# Interface substitutions in a minibinder against a clostridial pre-16S rRNA nuclease

The target was a putative pre-16S rRNA nuclease from Clostridia, possibly one domain of the full protein. Its site was largely helical, with nonpolar side chains interspersed among polar and charged ones.

Target sequence: MDLTHGKYLGVDYGDKRTGLAECDVSGMLASGIATISEGGMRKTAVRVAKEAESRSCKKIVIGLPKNMDGTLGERAEVVRAFAALLAEETSIPIDFYDERMTTMVAYRFLGETGTYGKRRKAAVDTLSAEIILQNYIDRERAENNKTN

Starting sequence of the 94-residue minibinder: MKTKEELVKELIEVLEEMKRIAEKVPDPLAKRKAEVLQYHINKLREGEVISMDSPVFVYAIGLLVWFMRKGYDTEELEKLIRRQVKLLDALENQ

In silico complex, binder last:
Amino acid sequence: MDLTHGKYLGVDYGDKRTGLAECDVSGMLASGIATISEGGMRKTAVRVAKEAESRSCKKIVIGLPKNMDGTLGERAEVVRAFAALLAEETSIPIDFYDERMTTMVAYRFLGETGTYGKRRKAAVDTLSAEIILQNYIDRERAENNKTN
Amino acid sequence: MKTKEELVKELIEVLEEMKRIAEKVPDPLAKRKAEVLQYHINKLREGEVISMDSPVFVYAIGLLVWFMRKGYDTEELEKLIRRQVKLLDALENQ
């Protein structure tokens, strides 16, 4: 078990709602924490910094939504502006993960079926953050095994 | 119609097929994802309670998104995820 990763915070930034997830110190599994709604980008950054600090996170991972054709849209620029404000509020390292359309893909499958899809979509505000963080730690583990 | 045990067995079969798809990809990240899928398979065999927060859906979507990013064919994974959601729906109604 590799305990050098520490706990990470995953963030799916949105103008209205921001999803949060964390991984354990072993860096194996991500799990959802909460959805926050602070009424502004700077207020959200302050709140995210507090969450990361209170949880003793060693890294913050923010989803960066790129288009499938590789272009950066306005949402990616908004996320980068959020990350800049977050960097003013904490010294915890911030990294990005390119997870364009993660939430939309998930909700598409949930919307195609009955009770589970409807209840899961309504109850899962942290889903995108969980997926972003899980994919990030999987990639990091695979890269570390290559270099070690 | 189907028992909970039968539904869980089918869910495990779906996860095993996802694992086999990942194993065919010659990429260290695919090997890691196959290992995590096996972890989830083992937890289900040990009797892990299926809930609305089940991590198997989160992980399945993560695998699909990664395939989309890499440009791999996604048709088989999409079919498996549709089966997974239907199984989770049936388990929810138990």

All structures and effects on binding were computed, and should be read as plausible predictions rather than measurements. Each variant was made from the current lead, initially the starting design. Substitutions always refer to the binder, and residues numbered above 94 always belong to the target.

## The central helix and its neighbours

The predicted effect of V36H, M52W and V58F was unfavorable for binding. On helix 3, F58 reached target A106 and V124 but lost valine's contact with E130. W52, in the preceding loop, gave up a backbone hydrogen bond to R120, and H36 on helix 2 met Q134. Binder K33 and Y59 both lost polar interactions with target D138, which may have outweighed the added packing.

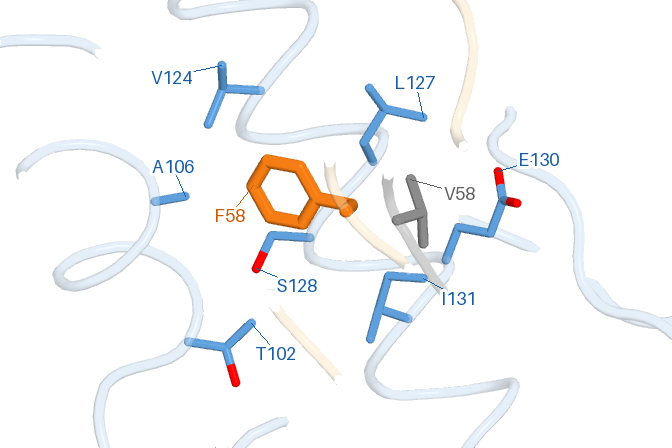
V58F near target A106, V124, L127 and I131, with the old side chain gray, the new one orange and target residues blue. Throughout, dashed lines are the polar contacts of just the one model drawn; the discussion ignores those that don't recur across predictions.

According to the prediction, V65Y with I81V likely diminished binding greatly. V65 on helix 3 had rested against target V105, and I81 on helix 4 against F109. The variant could not be placed reliably on the target, so crowding by the tyrosine remained only a possible cause.

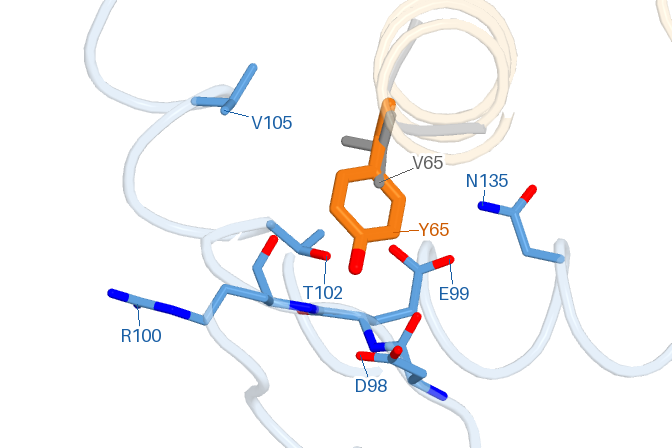
V65Y laid onto the earlier design's pose, near target T102, V105 and N135.

Where R32Y, Y39F and G62N were made, modelled affinity slipped. On helix 2, Y32 exchanged arginine's salt bridge with target D138 for a hydrogen bond to N145, and F39 retained target L29 but lost target M28. N62 still bonded to N135, but neighbouring I61 left F109 and I131. Lost charge pairing or lost nonpolar contact could have been responsible.

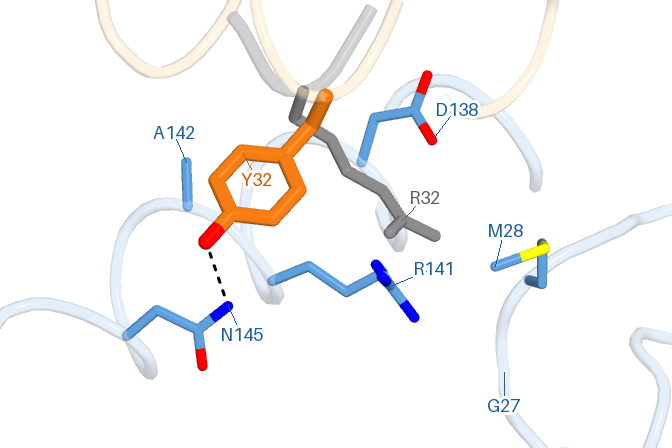
R32Y near target D138, R141, A142 and N145.

A variant carrying M52W and V65K was predicted to bind far more weakly than the current lead. M52 had contacted target R119 and R120, and V65 had touched V105, but no dependable complex emerged for comparison. Partly burying a lysine may have been costly, although the tryptophan had also appeared in an earlier weakened variant.

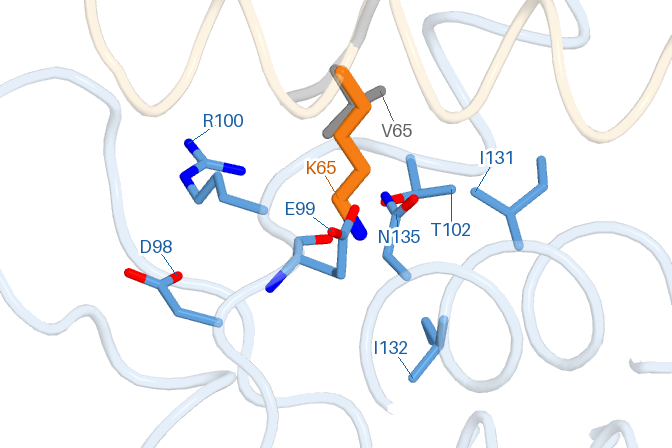
V65K laid onto the earlier design's pose, near target R100, T102 and I131.

Y59H with I61T, both on helix 3, gave what was expected to be a much worse binder. H59 stayed against target Q134 but lacked tyrosine's hydrogen bond to D138. I61 had spanned V105, A106, F109 and I131, whereas the smaller, more polar threonine retained only I131. Both replacements seemed too short for their surroundings.

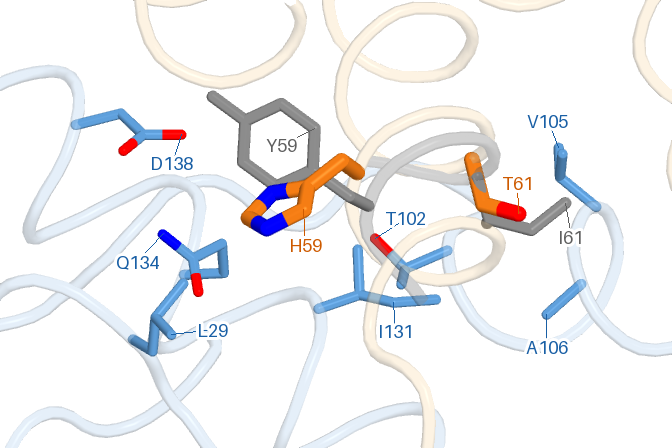
I61T and Y59H near target V105, I131, Q134 and D138.

M52V and G62S, when placed in the current lead, shifted predicted binding favorably, and both were carried forward. V52 kept target R119, gained packing against Y116 and moved its backbone hydrogen bond from R120 to Y116. S62 bonded to N135, as the glycine backbone had. Compact side chains may have suited both sites, but their contributions were not separated.

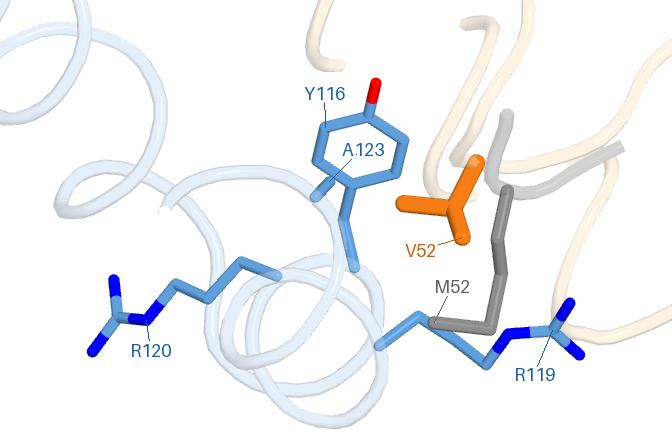
M52V near target Y116, R119 and R120.

## Helix 3 and the target loop around R100

The computed effect of V65E with R69Q was favorable for binding, and this variant became the current lead. V65 had by then only grazed target T102 and N135, whereas glutamate hydrogen-bonded to both. Q69 gave up arginine's salt bridge with D98 but also removed a positive charge near R100. The new bonds, reduced repulsion or both could have explained the gain.

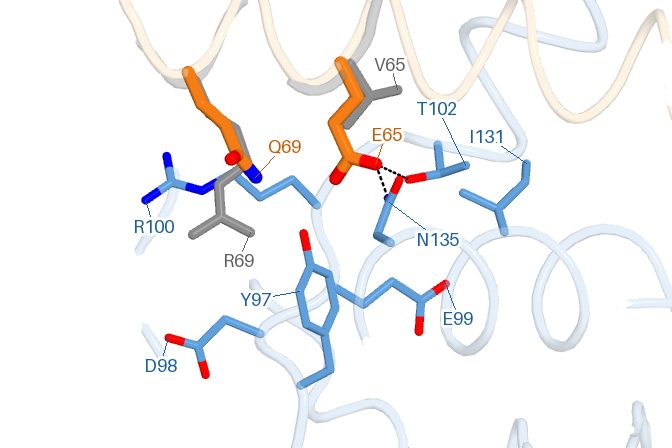
V65E and R69Q near target D98, R100, T102 and N135.

As modelled, D53L with E65N likely had little effect on binding, and neither was retained. The shorter N65 lost the hydrogen bonds to target T102 and N135, while binder L64 gained packing against V105. Loop position 53 made only marginal contact before or after. The glutamate's bonds therefore appeared dispensable, or their loss was offset.

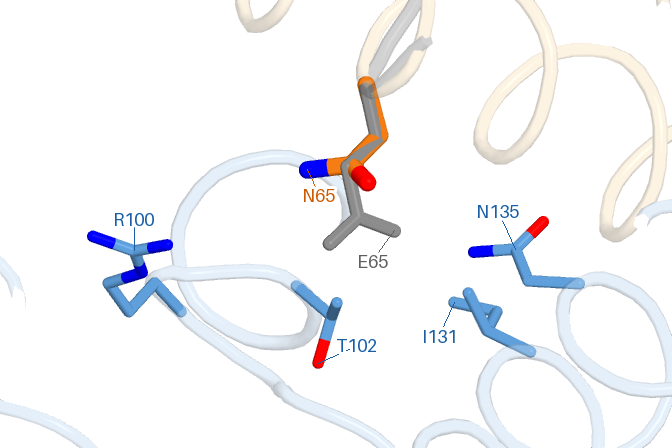
E65N near target R100, T102, I131 and N135.

## The flanking helices and the centre of the site

With E35Y and R82Y, predicted affinity was roughly preserved, and the current lead stood. Y35 on helix 2 lay against target M28, which glutamate had scarcely reached. Y82 on helix 4 kept F109 and replaced the E112 salt bridge with packing, also removing a like charge near R108. These gains and losses may have cancelled.

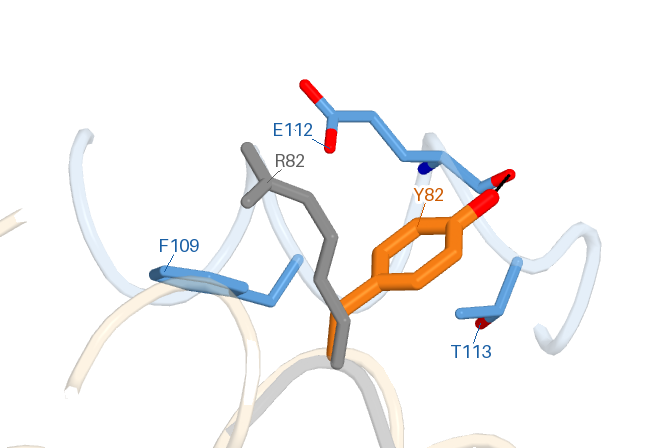
R82Y near target F109, E112 and T113.

The variant combining L29V, E65V and D89V was computed to bind more strongly than the current lead and replaced it. The restored V65 traded hydrogen bonds for packing against target T102, V105 and I131. V89 on helix 4 kept T113 and Y116 without aspartate's bonds to the target backbone. Binder V29 shifted from D138 to R139, and K33 regained a hydrogen bond to N135. Nonpolar packing plausibly compensated for the lost bonds, though no substitution could be credited alone.

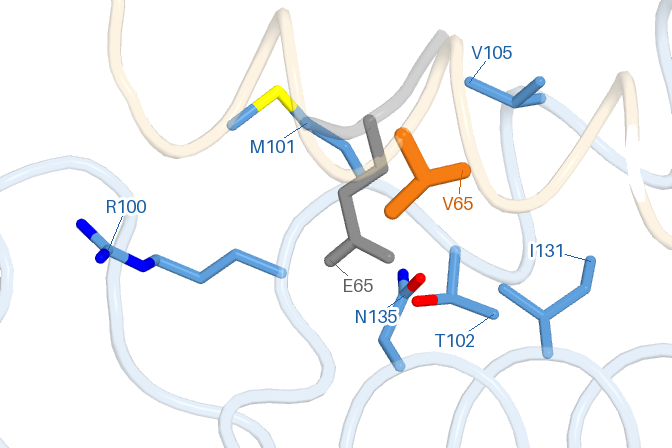
E65V near target T102, V105, I131 and N135.

K33E with V89P was predicted to give a far worse binder. K33 had formed a hydrogen bond with target N135 and a salt bridge with D138. Glutamate lost both and set a negative charge beside the aspartate. P89 touched T115 instead of T113 and Y116. Repulsion was a likely cause, although proline might also have distorted helix 4.

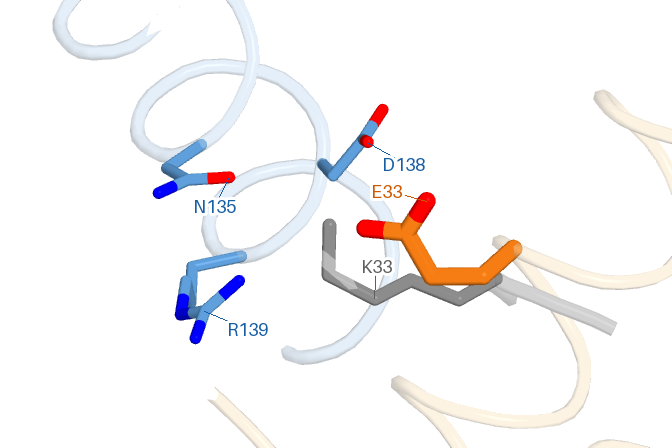
K33E near target N135, D138 and R139.

K33F and V65A, introduced into the current lead, shifted modelled binding very unfavorably. F33 only brushed target D138 and R139 and could not reproduce lysine's polar bonds. A65 kept T102 but no longer reached V105 or I131. The binder also moved on the target, and I61 lost I131, suggesting disruption beyond the substituted positions.

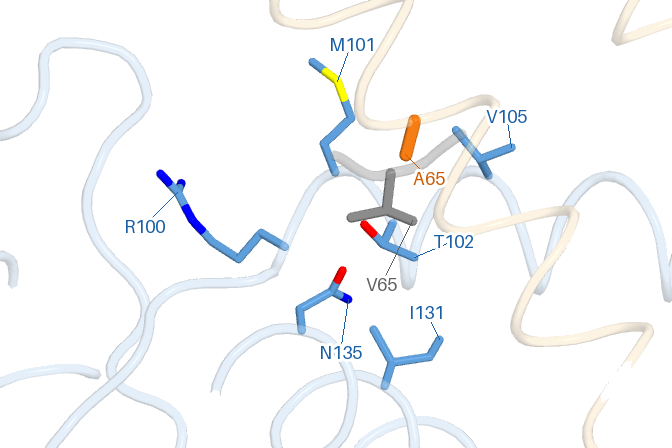
V65A near target T102, V105 and I131.

The expected effect of E78P with E92D, both on helix 4, was about neutral for binding, and the pair was not kept. P78 lost the salt bridge to target R108 and only skimmed F109, while neither acid at position 92 made a persistent contact. That salt bridge appeared to contribute little.

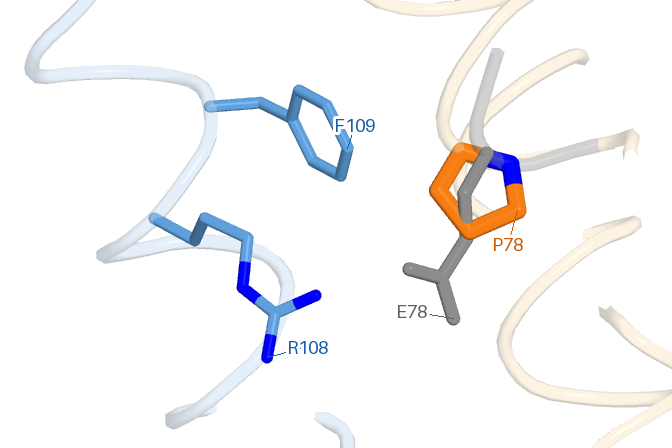
E78P near target R108 and F109.

## Along the target surface from L127 to A142

The prediction indicated that P55F with V58Y likely diminished binding. On helix 3, P55 had hardly touched target L29, whereas F55 lay against L127, E130, I131 and Q134. Y58 gained A106 and I131 but lost E130. The binder shifted, separating its Y39 and H40 from target M28 and L29, so the added bulk may have pushed helix 2 out of place.

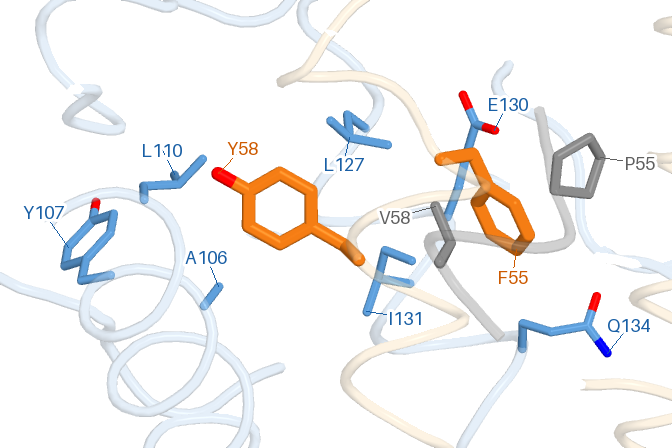
V58Y and P55F near target A106, L127, E130, I131 and Q134.

Where Y59D, V65F and V85A were made, computed affinity fell sharply. D59 lost tyrosine's packing and hydrogen bond with target D138, an unsuitable partner for another acid. F65 extended to E99 and R100 but left V105, while A85 on helix 4 still touched T113. The loss at position 59 echoed the Y59H variant, although bulk at 65 may also have contributed.

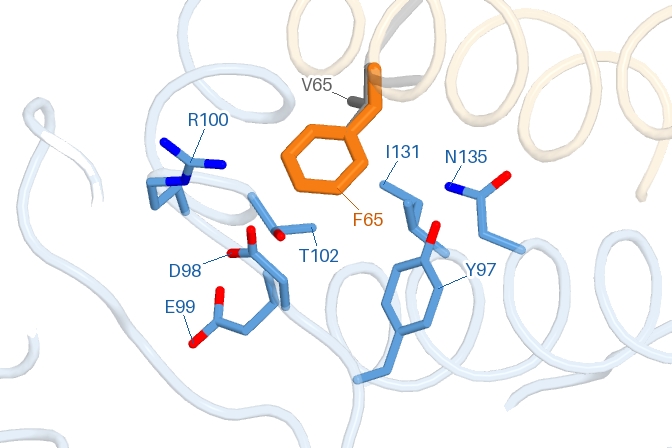
V65F near target E99, R100, T102 and I131.

A variant with V29M, L64V and E92R was predicted to bind about as strongly as the current lead and was not adopted. Binder M29 gained target N135 and D138 but lost A142, and the previously unengaged position 92 bonded to the T113 backbone. V64 lost most of leucine's packing against V105 and F109, possibly offsetting those gains.

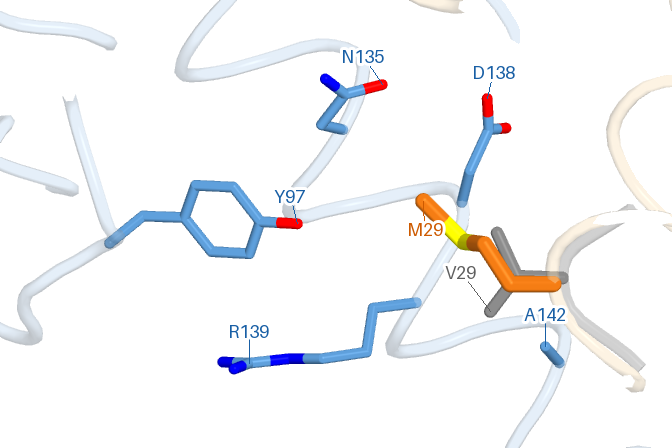
V29M near target N135, D138, R139 and A142.

## The interface as a whole

The best design overall carried L29V, M52V, G62S, R69Q and D89V, with position 65 returned to valine. It was predicted to bind far better than the starting design, and its interface was modelled with confidence.

Final sequence: MKTKEELVKELIEVLEEMKRIAEKVPDPVAKRKAEVLQYHINKLREGEVISVDSPVFVYAISLLVWFMQKGYDTEELEKLIRRQVKLLVALENQ

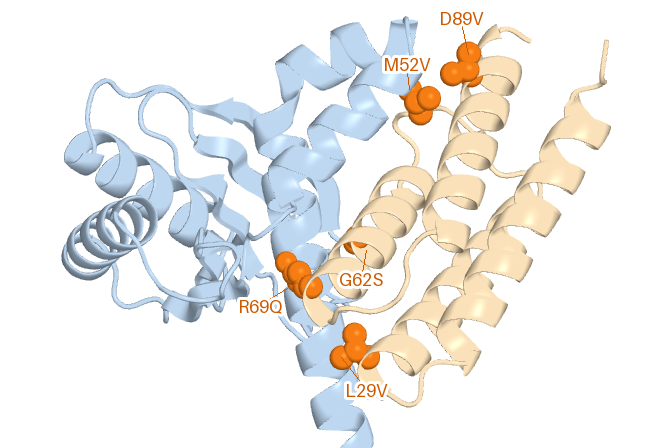
The whole final complex, with the target pale blue, the binder pale orange and side chains that differ from the start shown as orange spheres.

The predictions favored a binder that laid medium-sized aliphatic side chains, I61, L64 and V65, across the nonpolar patch formed by target V105, F109 and I131. They also favored surrounding target D138 with the positive charges of R32 and K33 and the hydroxyl of Y59, while K33 and a small residue at 62 hydrogen-bonded to N135. Valines at 29, 52 and 89 and a neutral glutamine at 69 accompanied the predicted gains, whereas the salt bridges from binder E78 and R82 appeared replaceable.

The predictions disfavored removing the partners of target D138, shortening I61, or placing aromatic rings at 55 and 58. Position 65 accommodated valine, glutamate and asparagine, but variants with alanine, lysine, phenylalanine or tyrosine there were predicted to be much weaker, suggesting that moderate size mattered more than polarity. Because every variant combined substitutions, these preferences remained inferences about the individual positions.